Mutational analysis of a nanobody modelled against a PilZ domain-containing protein

The target was a PilZ domain-containing protein from Thiotrichaceae, represented by what may be a single domain of it: MENEYPPRPPRKELLFYLNILDEKTHEPLGHLVNLSNEGMMIIITDKLSAFQKGQVKNVSLQLPDFDEFTKKFINLQVEIRWMKPDINPTLYRIGCYFVEINSDDLPIIKQVQDVLGF

The starting binder was a nanobody (VHH) of 119 residues: QVQLVESGGGLVQAGGSLRLSCAASGSISNIVLAGWYRQAPGKQRELVATINARGKTLYADSVKGRFTISRDNAKNTVYLQMNSLKPEDTAVYYCRHARIYLGGKIEYWGQGTQVTVSS

Predicted starting complex, target first:
Amino acid sequence: MENEYPPRPPRKELLFYLNILDEKTHEPLGHLVNLSNEGMMIIITDKLSAFQKGQVKNVSLQLPDFDEFTKKFINLQVEIRWMKPDINPTLYRIGCYFVEINSDDLPIIKQVQDVLGF
Amino acid sequence: QVQLVESGGGLVQAGGSLRLSCAASGSISNIVLAGWYRQAPGKQRELVATINARGKTLYADSVKGRFTISRDNAKNTVYLQMNSLKPEDTAVYYCRHARIYLGGKIEYWGQGTQVTVSS
């Protein structure tokens, strides 16, 4: 395999870029670390008690702040599948699957993956 | 210190073609978006075309089917092939690269290259 094209950003540079918010209250819950068509991984610094395995949550995913994105957020319903500490013990990772996605938002999820190299 | 340098602009008759190039002077790693904007006199700068980290492209409606953006990672260069040019394409064309660093965006802009399309 030759050099990958186009270059992808390092994962550490993406930490703390895109916020995950509670859809109703707009309270920051964490930051996006990984994204697929089926789910996402978020990182949190505290508030582990706000997450429970099997819980369904309504969240807003912040979109990249580039002209290529016309919306600032998309709303997602997710189920919490697992929670584990990061290698940095002050951080926790939360794995979620999508329960329901607006069909108009699927292309946006793919666009985020393509731009950020997920 | 990074600078983007556009080249390939000039004067061309309607129906003609130009190829713009954007080379980075310096090391820019991990570009998430590269693209071209243009600004005509008295108008706001507008997005023309972008290419993302996966090679997917996006075009303004006014240029679809006529312009093609491409990227050569080995040369650290982004191109805009402009075909079937019209007088309304007359503008200064700017290259923009974007990266994410420390949780925020960083955008690099070139100085621009003039494209003039005569009728």

The site comprised the target's N-terminal loop, a helical stretch at E13 and L14 with nearby Y17, a loop from D65 to E68 in which F66 is flanked by acidic residues, and the C-terminal helix and tail around D114 and V115. Both chains are numbered sequentially, without an antibody numbering scheme. All structures and binding outcomes were computed, and none was measured. Each mutant was built on and compared with the best design so far, termed the template. Every mutation was in the nanobody.

N30F/K56S was predicted to strengthen binding. In CDR1, N30 had rested against target P9 and P10, whereas F30 only grazed target P7. In CDR2, S56 formed a hydrogen bond with target D114, against which the lysine had simply packed. A short hydroxyl side chain may suit this carboxylate, although the two mutations were not separated. This mutant became the template.

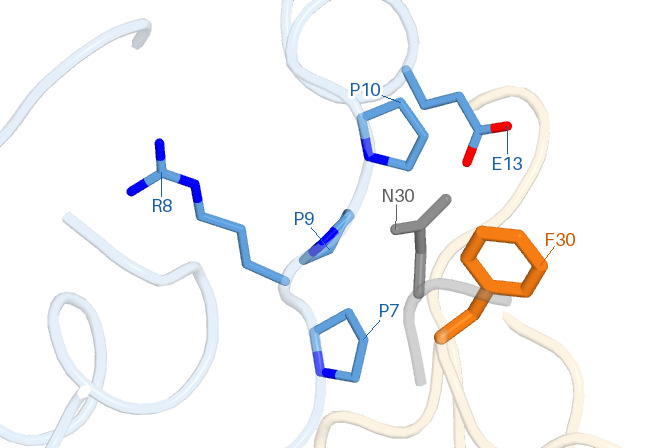
N30F beside target P7 to P10 and E13, with the old side chain in gray, the new one in orange and target residues in blue. These views use one predicted model apiece and draw its polar contacts as dashes; the text follows the consensus of the predictions, so the two can differ.

With I28W/T50N/G55M, predicted affinity fell sharply. W28 in CDR1 found no lasting partner. In CDR2, N50 kept the threonine's hydrogen bond to target E68, and M55 reached target Y5. Elsewhere, nanobody R54 lost its salt bridge to target D114 and V32 left target V115, suggesting that the larger residues disturbed the surrounding fit. The template was retained.

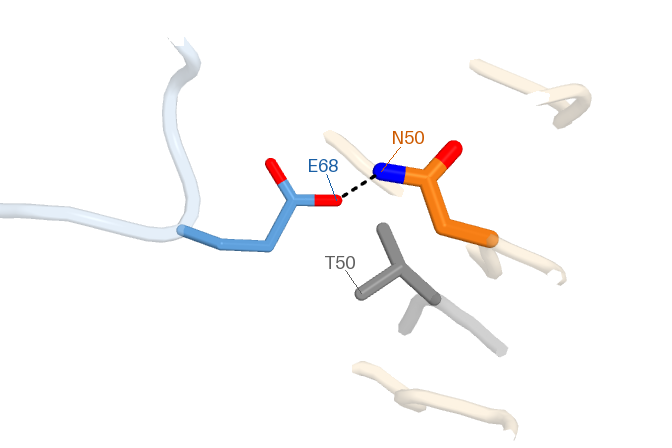
T50N beside target E68.

F30N/N52T/A98G was computed to be strongly unfavorable. No reliable complex was obtained, so the new contacts could not be assessed. F30 and N52 (CDR2) had made only marginal contacts, while A98 in CDR3 had packed against target F66. Glycine would remove that methyl group and loosen the loop, which is one possible explanation.

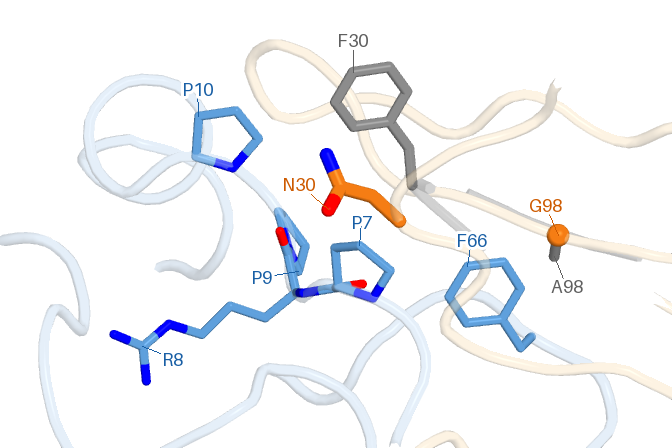
F30N and A98G laid onto the template's pose, with target P7 to P10 and F66.

The predicted effect of I100G/G103K, both in CDR3, was also strongly negative, again without a dependable pose. I100 had lain against target P9, L14, Y17 and F66, a largely hydrophobic patch that glycine cannot fill. G103 had scarcely reached target E13 and Y17. Loss of the isoleucine was the more obvious liability, but the lysine may have contributed.

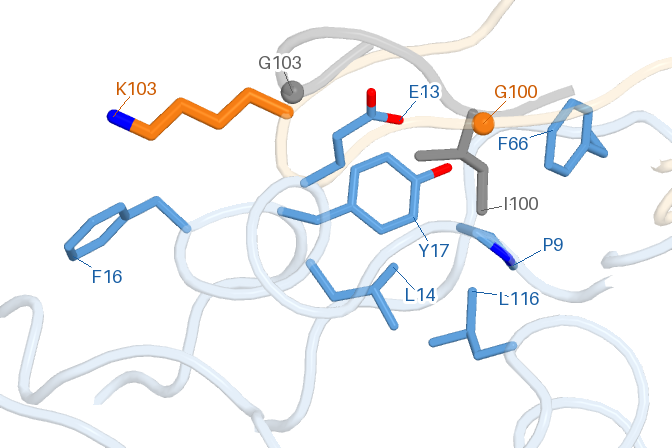
I100G and G103K laid onto the template's pose, with target residues including E13, L14, Y17 and F66.

V32F/L33M, in CDR1, was predicted to weaken binding greatly. F32 kept the valine's contact with target P9 but exchanged target F66 and V115 for L14 and L116. M33 retained the leucine's partners, target F66, E68 and V115. Nanobody L47 and T50 no longer packed on target E68, and the R54 salt bridge broke. The ring was perhaps too large to fit without displacing its neighbours.

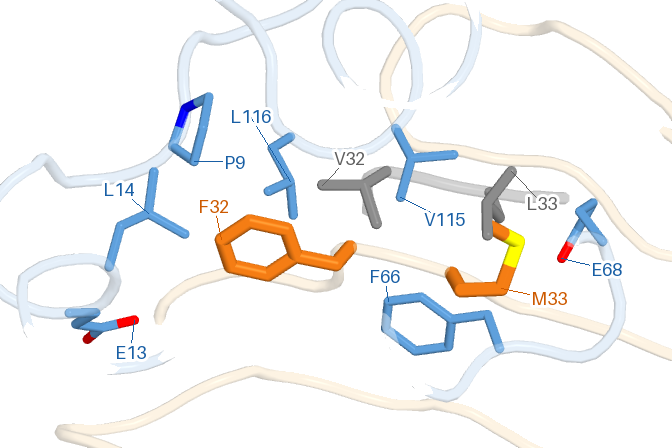
V32F and L33M among target P9, L14, F66, E68, V115 and L116.

Predicted affinity dropped steeply with L33W/R54E/K105I, for which no credible pose emerged. R54 in CDR2 had paired with target D114 and hydrogen-bonded to the backbone of target G117 and F118, while K105 in CDR3 had paired with target D65. The mutations thus removed two positive charges facing acidic residues, reversing one, and put a bulky indole where leucine had met target F66, E68 and V115. Any of these could have been costly.

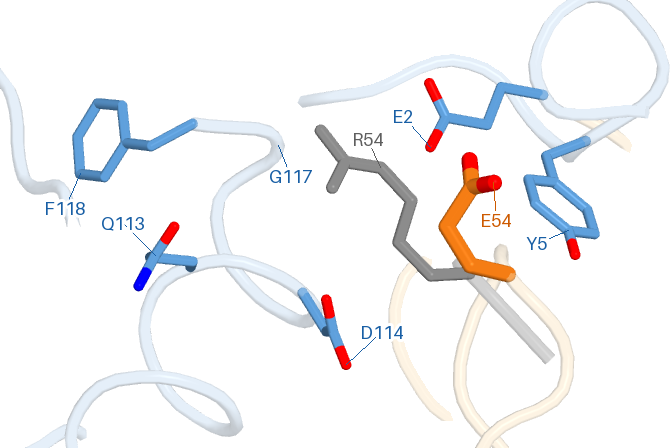
R54E laid onto the template's pose, with target residues including Q113, D114, G117 and F118.

A34Q/N52T was computed to be favorable. Residue 34 in CDR1 had no persistent target contact before or after. T52 packed against target D114 and V115, which the asparagine had only brushed, and nanobody R54 gained a backbone hydrogen bond with target D114. Threonine's methyl and hydroxyl plausibly suit this mixed surface, though an indirect effect of Q34 could not be excluded. The earlier loss with N52T therefore probably reflected its accompanying mutations. Both changes entered the template.

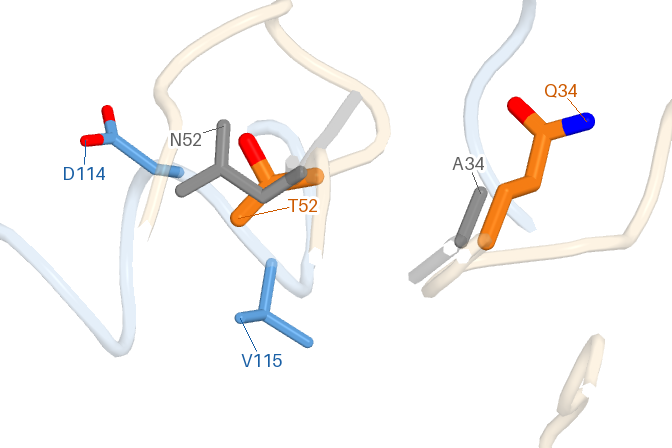
N52T and A34Q, with target D114 and V115.

V32P/A98P/R99H had a large negative predicted effect and yielded no trustworthy complex. V32 and A98 had both packed on target F66, whereas R99 in CDR3 had lain only loosely against target E13 and F66. Proline restricts the backbone and lacks an amide hydrogen, so it may have distorted both loops around the target's phenylalanine.

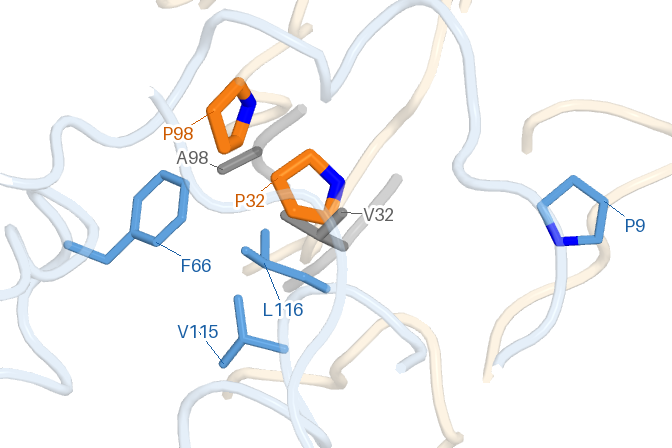
V32P and A98P, with target P9, F66, V115 and L116.

A53S/R99V left predicted affinity essentially unchanged. In CDR2, S53 hydrogen-bonded to the backbone of target D114 and V115, where alanine had made only glancing contact. V99 gave up the arginine's slight contacts with the target. Either both changes mattered little or their effects cancelled, and neither was carried forward.

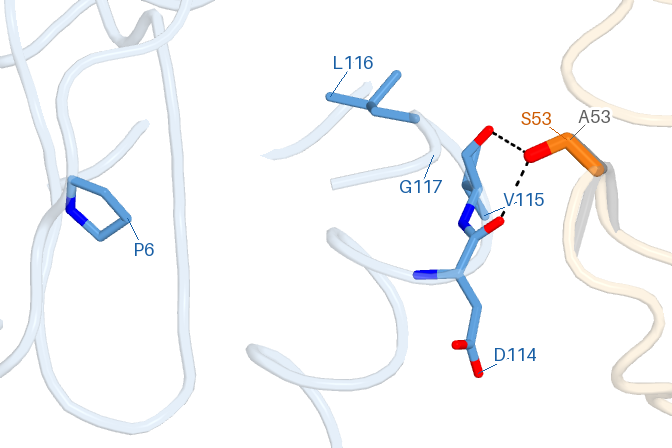
A53S beside target P6 and D114 to G117.

R54I/I100F was predicted to weaken binding severely, and its pose could not be established. Isoleucine could supply neither the salt bridge from R54 to target D114 nor a side-chain hydrogen bond to the backbone of target F118. Phenylalanine preserved the hydrophobic character of position 100, but may have been too bulky beside target Y17 and F66.

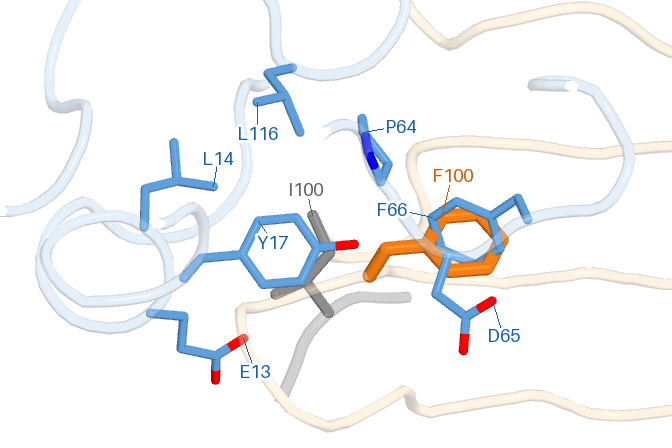
I100F laid onto the template's pose, with target residues including L14, Y17 and F66.

For T50H/A53N/R54M, all in CDR2, the computed effect was strongly unfavorable. H50 still hydrogen-bonded to target E68, although nanobody L33 lost contact with that residue, and N53 lay against target R8. M54 packed on target R8, D114 and G117 but made none of the arginine's polar bonds. A long side chain was thus, by inference, no substitute for a charged hydrogen-bond donor.

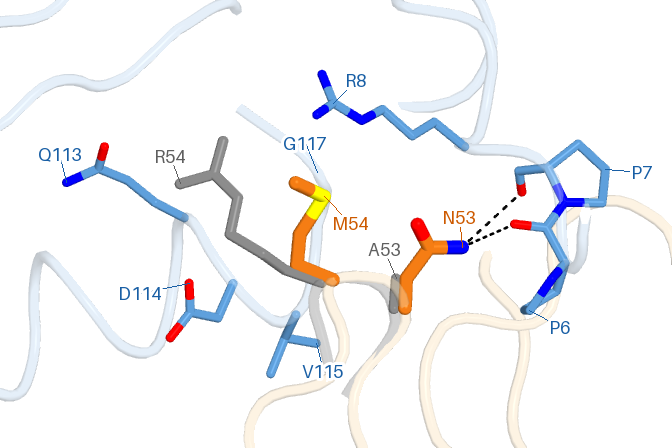
R54M and A53N between target P6 to R8 and Q113, D114, V115 and G117.

Predicted affinity rose with S29Y/F30G/V32I, all in CDR1. Y29 packed along target P7, R8 and P9, where serine had hardly made contact. G30 gave up the phenylalanine's contact with target P10 but formed a backbone hydrogen bond with target P7, and I32 kept only target F66 of the valine's partners. Nanobody I28 now packed on target Y5 and P6, and A53 bonded to the backbone of target Y5, while R54 lost its salt bridge to target D114. Aromatic rings pack well against proline, and glycine may have let the backbones approach, so closer engagement of the target's N-terminal loop probably outweighed the losses. All three mutations joined the template.

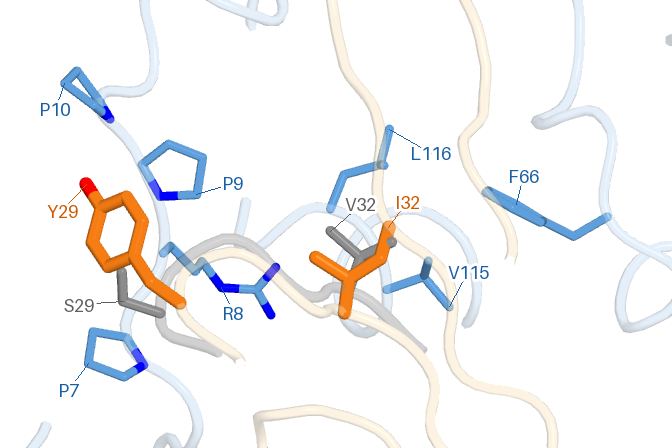
S29Y and V32I, with target P7 to P10, F66, V115 and L116.

I28L/I100L was predicted to weaken binding. L28 still packed on target Y5 and P6, and L100 on target Y17 and F66, so the contacts did not explain the decline. Leucine branches one carbon further from the backbone than isoleucine and may have fitted less well at either position. The template stood.

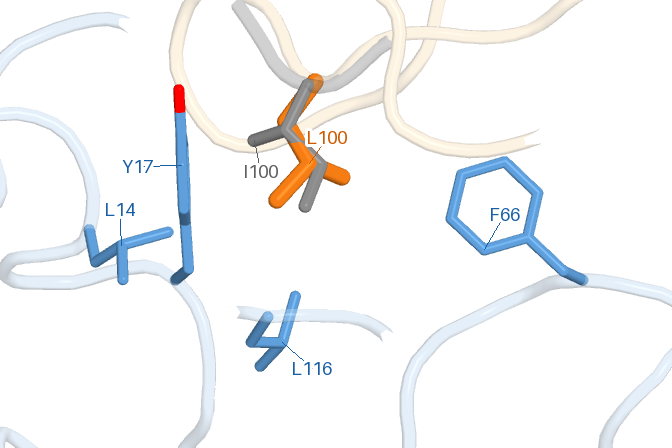
I100L among target L14, Y17, F66 and L116.

The predicted effect of T52N/S56H was likewise negative. T52 and S56 had each hydrogen-bonded to target D114. N52 merely packed on target D114 and V115, and H56 made little contact. Nanobody R54 regained its salt bridge to target D114, but Y29 lost its packing on target R8 and P9. The result was consistent with a preference for small hydroxyl residues around the aspartate.

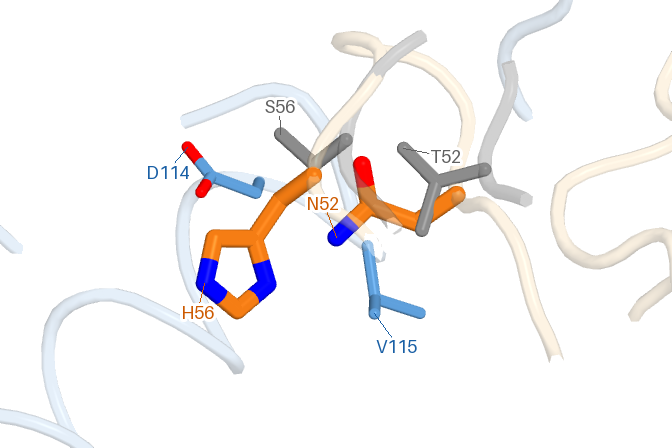
T52N and S56H beside target D114 and V115.

I28V/R96L lowered predicted affinity greatly and gave no reliable pose. Valine shortened the side chain that had covered target Y5 and P6, while leucine removed the salt bridge from R96 in CDR3 to target E68. Leaving that carboxylate without its countercharge seemed the more drastic change, although it was not tested alone.

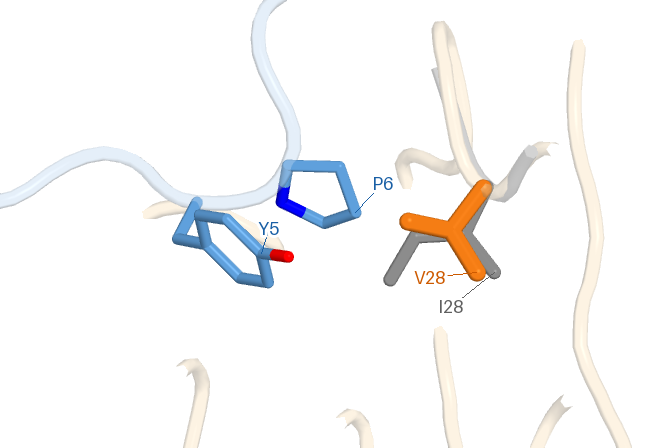
I28V laid onto the template's pose, with target Y5 and P6.

I32Y/A53Y was computed to be highly unfavorable. Y32 left target F66 for P9, L14, V115 and L116, much as F32 had. Y53 packed on target P6, R8, P9 and G117, but the alanine's backbone bond to target Y5 disappeared, as did the packing of nanobody I28. The rings touched more of the target yet appeared to push its N-terminal loop out of place.

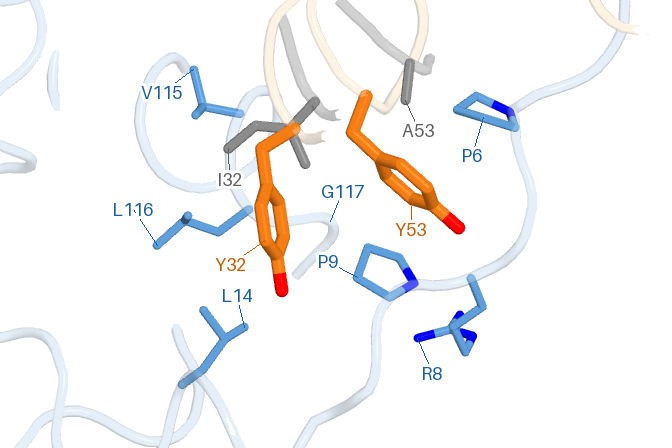
A53Y and I32Y, with target P6, R8, P9, L14 and V115 to G117.

With I28Y/L33F/T50I, predicted affinity again fell steeply. The nanobody shifted on the target, and Y28 made no lasting contact in place of the isoleucine's packing on target Y5 and P6. F33 kept the leucine's partners, but I50, lacking a hydroxyl, lost the hydrogen bond to target E68. Nanobody Y29 and G30 both lost target P7, suggesting that the damage spread beyond the mutated positions.

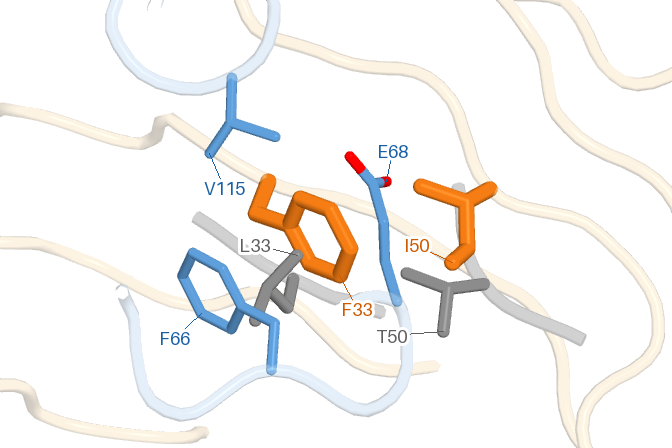
L33F and T50I beside target F66, E68 and V115.

Y29W/A53I/I100L was predicted to weaken binding. W29 kept target P7 but traded target R8 and P9 for P10. I53 packed on target R8, V115 and G117 without the backbone bond to target Y5, and nanobody R54 lost its packing on target E4. L100 retained the isoleucine's partners. The larger residues at 29 and 53 may have matched the target's N-terminal loop less well.

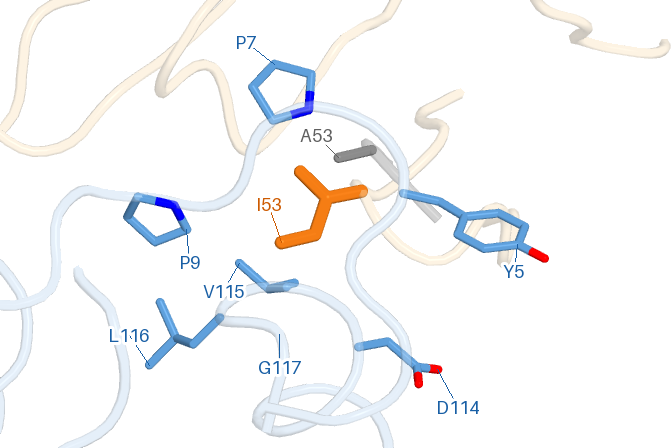
A53I, with target Y5, P7, P9 and D114 to G117.

Y29S/I100L also had a negative predicted effect. S29 made no steady contact where tyrosine had spanned target P7 to P9, and the backbone bond from nanobody G30 to target P7 was lost. This suggested that the tyrosine helped hold the two loops together. L100 again packed on target Y17 and F66, but it was shared by three mutants with lower predicted affinity and may itself have carried a cost.

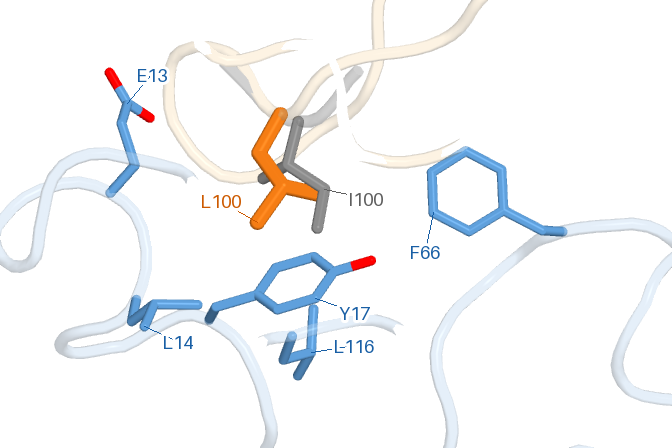
I100L with target E13, L14, Y17, F66 and L116.

The best design overall was therefore the template formed by adding S29Y/F30G/V32I. It differed from the start by S29Y/N30G/V32I/A34Q/N52T/K56S, had a confidently modelled interface and was predicted to bind far more strongly.

Its sequence was: QVQLVESGGGLVQAGGSLRLSCAASGSIYGIILQGWYRQAPGKQRELVATITARGSTLYADSVKGRFTISRDNAKNTVYLQMNSLKPEDTAVYYCRHARIYLGGKIEYWGQGTQVTVSS

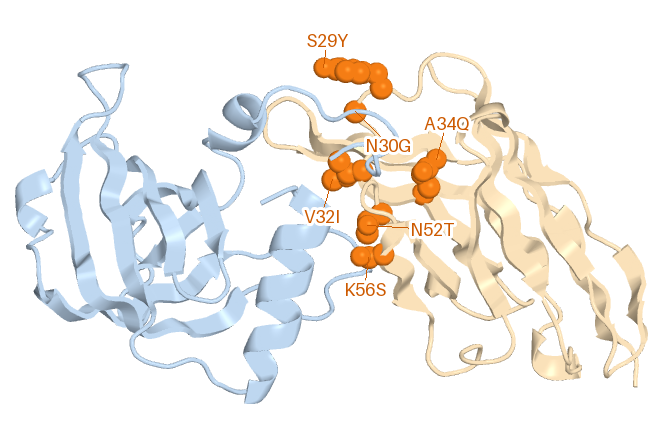
The final complex, with the target in pale blue, the nanobody in pale orange and the side chains that differ from the start as orange spheres.

Because mutations were always combined, the preferences at individual positions remain inferences. Against the target's proline-rich N-terminal loop, the predictions favored nanobody I28, tyrosine at 29 and glycine at 30, with a small residue at 53; framework R71, N73 and N76 added hydrogen bonds to target Y5. Around target F66, they favored moderately sized aliphatic side chains, namely I32, L33, A98 and I100, the last also covering target Y17.

The target's acidic residues were best served by hydrogen-bond donors and positive charges. Nanobody T52 and S56 met target D114, T50 and R96 met target E68, framework Y37 met target D67, and K105 met target D65. R99 paired with target E13 in the final model, although an earlier mutant had lost it without a net predicted cost. Every mutant replacing R54 had much lower predicted affinity, and in the final model this arginine linked target E4 to the backbone of the target's C-terminal tail.

The predictions disfavored mutants with aromatic rings at nanobody positions 28, 32, 33 or 53, prolines at 32 and 98, any of the tested replacements for T50 or I100, or loss of the positive charge at 54, 96 or 105. They favored a close fit that preserved backbone hydrogen bonds and charge pairs over added bulk.